User: My target is a DUF86 domain-containing protein from Chloroflexota, possibly just one domain of it. Its sequence is: MSKKSPADYLRDLLQELDDIATFTSEGKPGFFTDAKTRKAVIRSYEVIGEIAKRLPDNLRNANPQVDWRKLIGFRDFLAHHYEEVILEFIWDAVDDLPALRATITKMLDDLVVGE

The starting design is a 69-residue minibinder: MTPEARRFARRIRRLLDEAGDQGDKDAAWDAIFGAIDEYGDDLTDEMWDAIGRALARYLIKREEREARQ

Here is the predicted structure of the unmutated complex.
């Protein structure tokens, strides 16, 4: 039985981040008015949280600049939908994604180079 | 509301109000996701409702702060 490597998980995570960037390319007003966009973004964050949970502890611990608690907990937070309030908070997360993407990219590069 | 949920609600409200007063979104994230990490599946519907109410207050304070900008 094969298992995903940490690098495979990071590639999957980057794909989800790129998907969110695509879904939100029309900006905050589009996010607030389009239920399909909102569902897609929420789904991607659920996948991201699951990936973050499955990453080896040593990888997370080596990268404390990422708030792994937040990524993992966002899945549970999103499962409890609180109407318009949660949308503003999700949008705050979207604004922070470029920094996260840069960090995940570096983590993946470090794993590949260190092979 | 249970005494545990009442204490939780007071704590989360205080933390989110402080974050909103300071314009500190990192503190707001820490309060919410620290609680989720701490309690996990032990978070009750009452506690989740308290999180939602505290977040709503935080967002109002943030809007007020931005309007003064």
């Amino acid at each position: 039985m094969s298992k995903k490597s940490p690098a495979d998980y990071l590639r999957d995570l980057l794909q989800e981040l790129d998907d969110i960037a695509t879904f939100t390319s029309e900006g905050k007003p589009g996010f607030f008015t389009d239920a399909k966009t909102r569902k897609a973004v929420i789904r991607s964050y659920e996948v991201i949280g699951e990936i973050a949970k499955r990453l080896p502890d040593n990888l997370r611990n080596a990268n404390p600049q990422v708030d792994w608690r937040k990524l993992i907990g966002f899945r549970d937070f999103l499962a409890h939908h609180y109407e318009e309030v949660i949308l503003e908070f999700i949008w705050d997360a979207v604004d922070d994604l470029p920094a996260l993407r840069a960090t995940i990219t570096k983590m993946l590069d470090d794993l590949v180079v260190g092979e | 509301m249970t005494p545990e949920a009442r204490r939780f609600a007071r704590r989360i409200r205080r933390l989110l109000d402080e974050a909103g007063d300071q314009g500190d979104k990192d503190a707001a994230w820490d309060a919410i996701f620290g609680a989720i990490d701490e309690y996990g599946d032990d978070l009750t519907d009452e506690m989740w409702d308290a999180i939602g109410r505290a977040l709503a207050r935080y967002l109002i304070k943030r809007e007020e702060r931005e309007a003064r900008q």

Which site does it cover?

Expert: A mostly helical surface, where target G73, F74, F77, V85 and F89 form a nonpolar patch bordered by basic R69 and K70 and acidic E88, D92 and D96. The binder's second and third helices cover the patch with hydrophobic side chains and make salt bridges around it. All structures and outcomes here come from computation, not experiment.

User: Take each step against the template, meaning the best design so far. Characterise the effect of the binder swap D37->I.

Expert: Unfavourable: predicted binding suffers. Binder D37, in helix 2, lies against target R69, and the variant cannot be placed reliably. Isoleucine probably gives up a useful attraction to that arginine. The starting design remains the template.

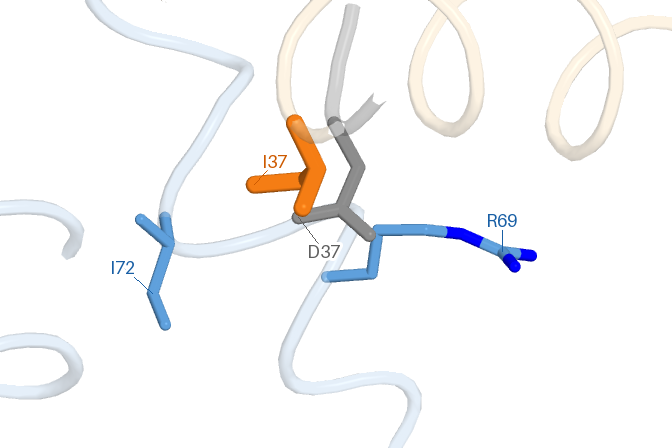
Binder D37->I, with the old side chain in gray, the new in orange, and target R69 and I72 in blue. Only one of the repeated predictions is pictured each time, with dashes for its possible hydrogen bonds; a bond that most other predictions lack is treated as absent in the text.

User: Would F33->D with L55->E leave the design binding any differently?

Expert: Yes, far more weakly, by prediction. Binder F33 in helix 2 touches target K70, G73, F74, F77 and F89, while L55 in helix 3 meets target F77, V85 and F89. No dependable complex emerges. Burying carboxylates on this patch is likely costly, though their separate effects are unknown.

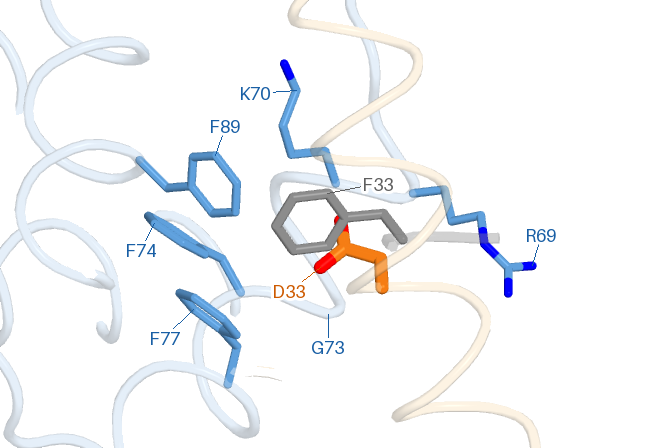
Binder F33->D among target K70, G73, F74, F77 and F89.

User: Weaker or stronger: the binder with I36->R?

Expert: Weaker, as modelled. Binder I36 in helix 2 rests on target F77. Where arginine would sit is uncertain, but a long, charged side chain presumably fits there less well than compact isoleucine.

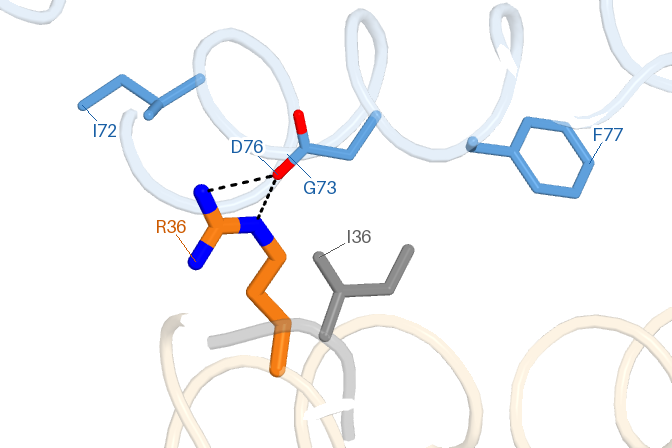
Binder I36->R near target G73, D76 and F77.

User: State whether W48->I with I51->Y is favourable or unfavourable.

Expert: Unfavourable for predicted binding. In helix 3, binder W48 lies against target D76, F77 and H80, hydrogen-bonding to H80 and the Y82 backbone, while binder I51 has no lasting contact. The variant's placement is unclear. Isoleucine lacks tryptophan's broad ring and side-chain donor, but the added tyrosine could also be responsible.

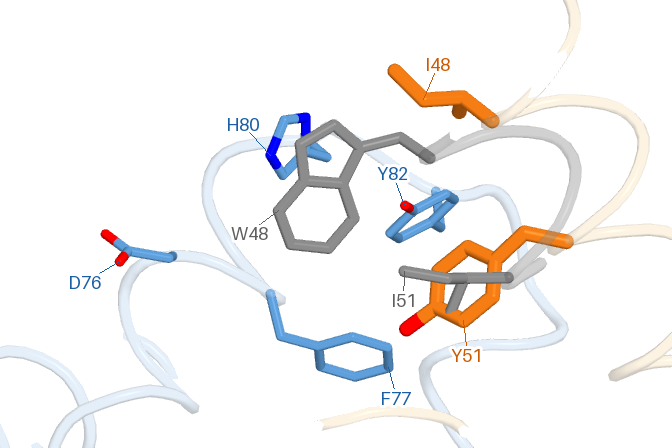
Binder W48->I and I51->Y with target D76, F77, H80 and Y82.

User: Suppose someone swaps in F33->E. Would that be an upgrade?

Expert: No, a predicted downgrade, with no trustworthy bound arrangement. This isolates binder position 33 and suggests that an acid cannot replace the ring covering target G73, F74, F77 and F89.

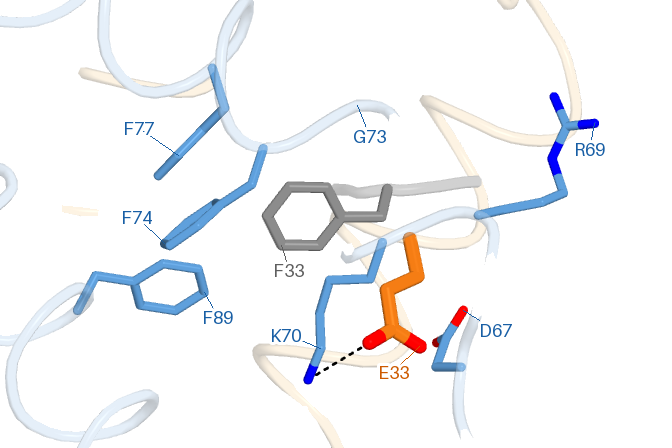
Binder F33->E facing target K70, G73, F74, F77 and F89.

User: Relative to the template, would D49->L with R62->V raise or lower binding?

Expert: Lower it, the prediction says. Both sit in helix 3, where binder D49 grazes target Y82 and binder R62 forms salt bridges with target E88 and D92. The new contacts are uncertain. Valine cannot keep those bridges, but either swap could contribute.

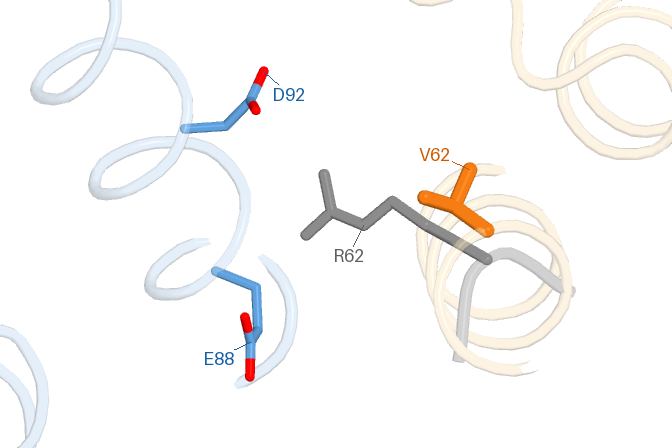
Binder R62->V opposite target E88 and D92.

User: Characterise the effect of D49->I alone.

Expert: Unfavourable: computed binding suffers, and no convincing complex forms. Binder D49's faint contact with target Y82 does not explain this. The result does caution against blaming the previous step entirely on R62->V.

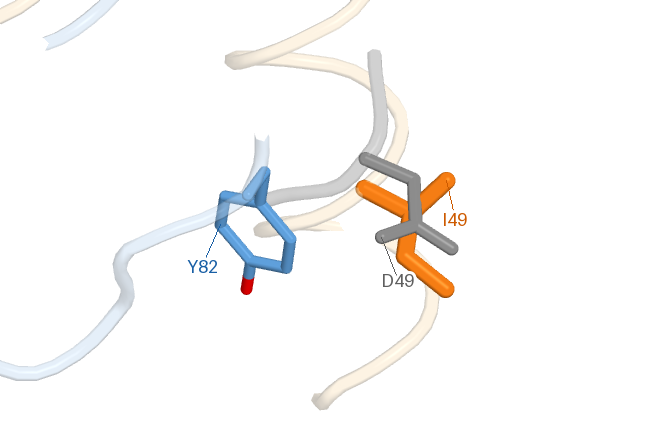
Binder D49->I beside target Y82.

User: Would the design bind any differently with W29->F and L59->Y?

Expert: Yes, it is predicted to bind far more strongly, and this becomes the template. In helix 2, binder F29 keeps tryptophan's contacts with target K70, F89, D92 and A93, losing F74. In helix 3, binder Y59 keeps leucine's contacts with target V85 and E88 and extends to F89 and D92, hydrogen-bonding to D92 and the backbones of E88 and F89.

Binder K25 also gains a salt bridge to target D95 and a hydrogen bond to the D92 backbone, though binder D26 approaches the like-charged target D96. Tyrosine's ring and hydroxyl plausibly suit this boundary between nonpolar and acidic surface, but neither swap can be credited alone.

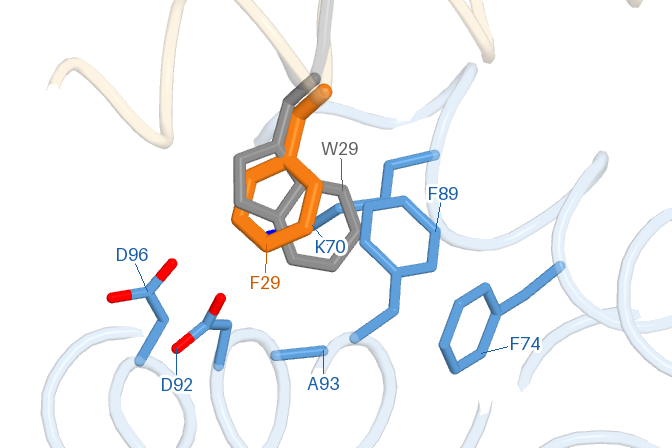
Binder W29->F with target K70, F74, F89, D92 and A93.

User: Weaker or stronger with F29->Y and W48->S?

Expert: Much weaker, as computed, so neither is kept. Binder Y29 hydrogen-bonds to target D96 and the A93 backbone but loses packing against D92 and A93. Binder S48 still touches target H80 and gains a backbone hydrogen bond with H81, yet leaves D76 and F77. Binder K25's bridge to target D95 also goes. The new hydrogen bonds apparently cannot repay these losses.

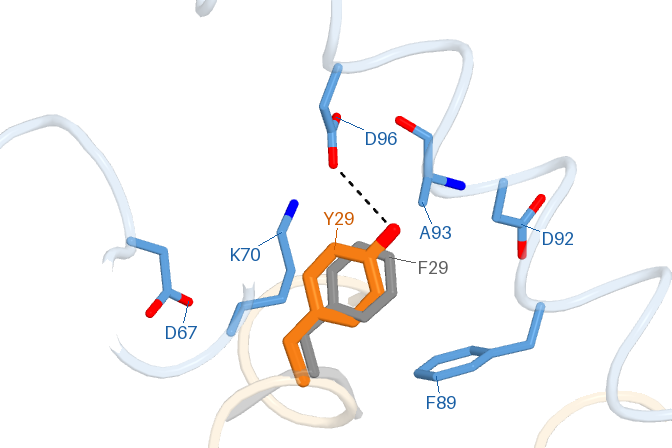
Binder F29->Y near target K70, F89, D92, A93 and D96.

User: Is K25->R with F29->W favourable or unfavourable?

Expert: Unfavourable, by prediction. Binder R25 in helix 2 keeps lysine's links to target D92 and D96 but loses the D95 bridge. Binder W29 adds contact with target D96, while binder Y59 loses its hydrogen bonds to the target backbone. The larger pair may disturb this polar network.

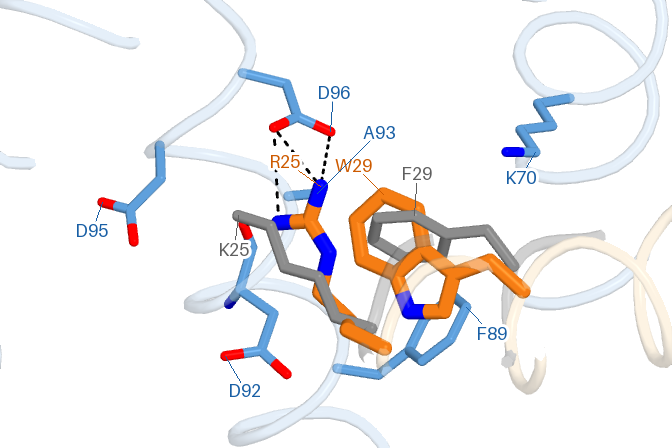
Binder K25->R and F29->W with target K70, F89, D92, D95 and D96.

User: Suppose I36->V and R62->P go in. Is that an upgrade?

Expert: No, a large predicted downgrade. Binder V36 loses isoleucine's contact with target F77 and only brushes G73. Binder P62 forfeits the bridges to target E88 and D92, and proline may also distort helix 3. How the damage divides is unknown.

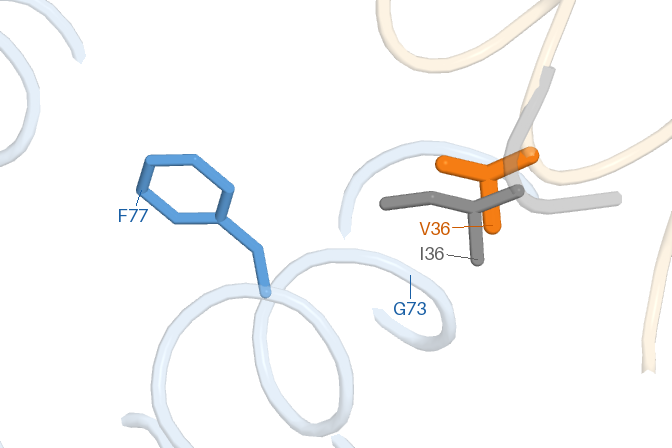
Binder I36->V beside target G73 and F77.

User: Would L55->F be expected to raise or lower binding?

Expert: Lower it, most likely, going by the model. Binder F55 keeps leucine's contacts with target F77, V85 and F89 and adds Y82 and I86, but binder Y59 loses touch with target V85. The ring may crowd a space that leucine already fills, so extra contacts need not help.

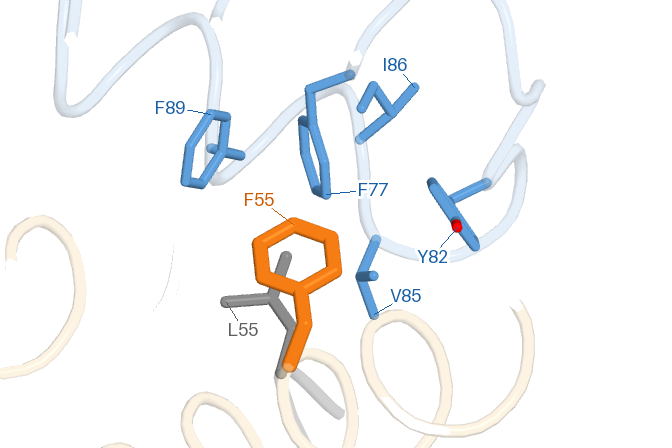
Binder L55->F among target F77, Y82, V85, I86 and F89.

User: Characterise the effect of I36->F with A56->M.

Expert: Unfavourable: predicted binding suffers greatly. Binder F36 reaches target G73 as well as F77, while M56 in helix 3, like alanine, only skims target V85. Elsewhere, binder W48 leaves target D76, and binder D30 nears the like-charged target D67. Added bulk may shift how the helices sit, though neither swap is isolated.

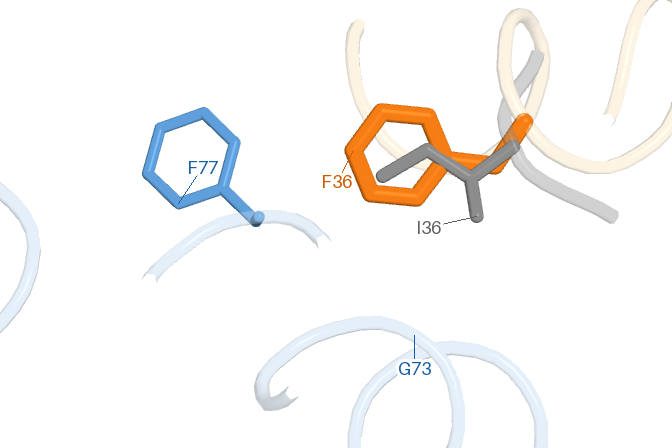
Binder I36->F beside target G73 and F77.

User: Would I51->Q leave binding any different from the template's?

Expert: Yes, it is predicted to be stronger, and the swap joins the template. Binder I51 only grazes target F77, whereas Q51 hydrogen-bonds to H81 in a target loop. Glutamine seems to give an underused position a polar partner, outweighing binder Y59's lost hydrogen bond to the target E88 backbone.

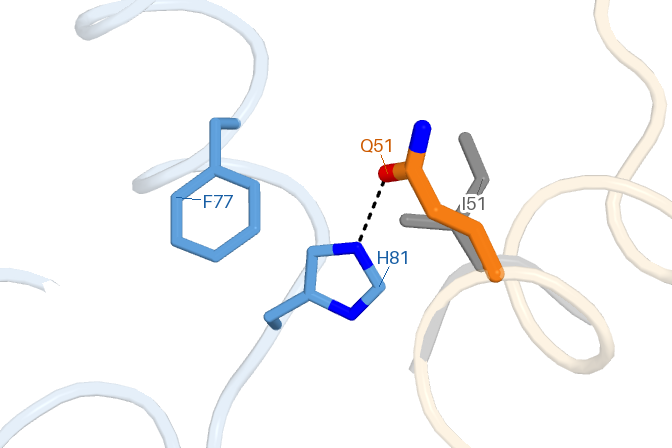
Binder I51->Q with target F77 and H81.

User: Weaker or stronger: the binder with E63->R?

Expert: Neither; predicted binding is about the same, and the template keeps E63. Neither side chain at this helix 3 position steadily touches the target, which probably explains why reversing the charge matters little.

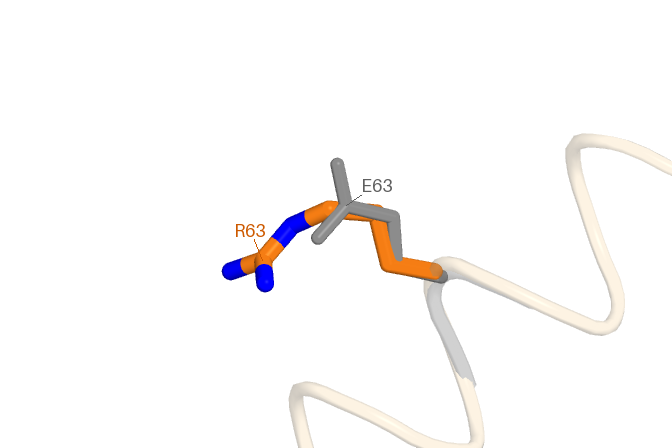
Binder E63->R, with no target residue close enough to draw.

User: State whether F33->Q is favourable or unfavourable.

Expert: Strongly unfavourable, as modelled. In this template, binder F33 nestles against target R69, K70, G73, F74 and F89, and the variant has no reliable placement. Glutamine is neutral, so the trouble with the earlier acids probably goes beyond charge.

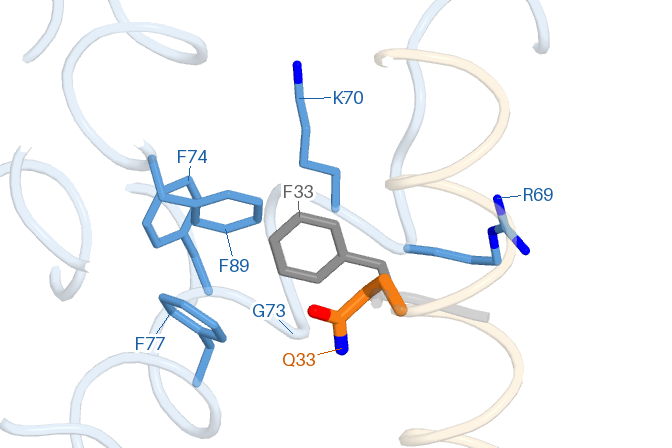
Binder F33->Q, laid onto the template's pose, with target R69, K70, G73, F74 and F89.

User: Suppose someone swaps in F33->M. Would that be an upgrade?

Expert: No, a large computed downgrade, again without a credible complex. Methionine is hydrophobic but flexible, which suggests that the surface around target G73, F74 and F89 needs phenylalanine's flat, rigid shape as well as its nonpolar character.

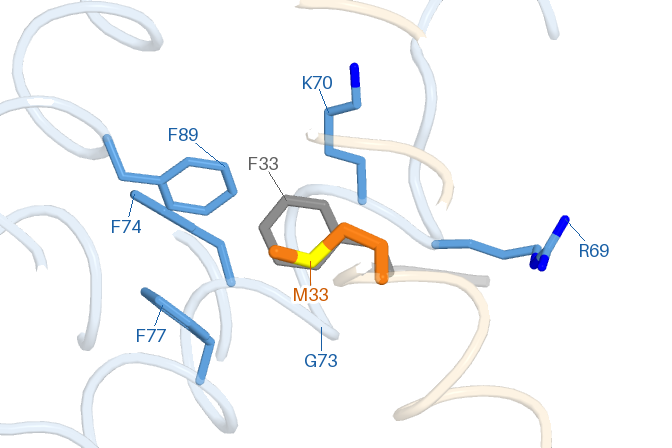
Binder F33->M facing target R69, K70, G73, F74 and F89.

User: Which design comes out best overall?

Expert: The one carrying W29->F, L59->Y and I51->Q, which has a confidently modelled interface and is predicted to bind far better than the start: MTPEARRFARRIRRLLDEAGDQGDKDAAFDAIFGAIDEYGDDLTDEMWDAQGRALARYYIKREEREARQ

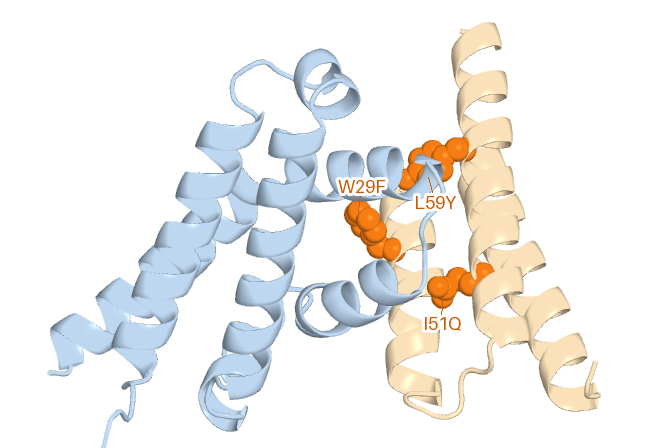
The final complex, with the target pale blue, the binder pale orange and the side chains that differ from the start as orange spheres.

User: What does this target want from a binder?

Expert: The predictions favour a closely fitted hydrophobic centre. Binder F33 lays a ring over target G73 and F74, aliphatic I32, I36 and L55 cover target F77, and binder W48 spreads across target D76, F77, H80 and H81. Binder F29 and Y59, favoured as a pair, meet target F89, with the tyrosine also hydrogen-bonding to D92.

Around that centre, they favour complementary polar groups: binder Q51 for target H81, basic K25 for target D95 and D96, basic R62 for target E88 and D92, and acidic D30 and D37 for target R69.

On the binder, they argue against acids, glutamine or methionine at 33, arginine at 36, phenylalanine at 55, and isoleucine at 37 or 49. Resizing I36, shrinking W48 and replacing R62 also look risky, though that evidence comes only from paired swaps.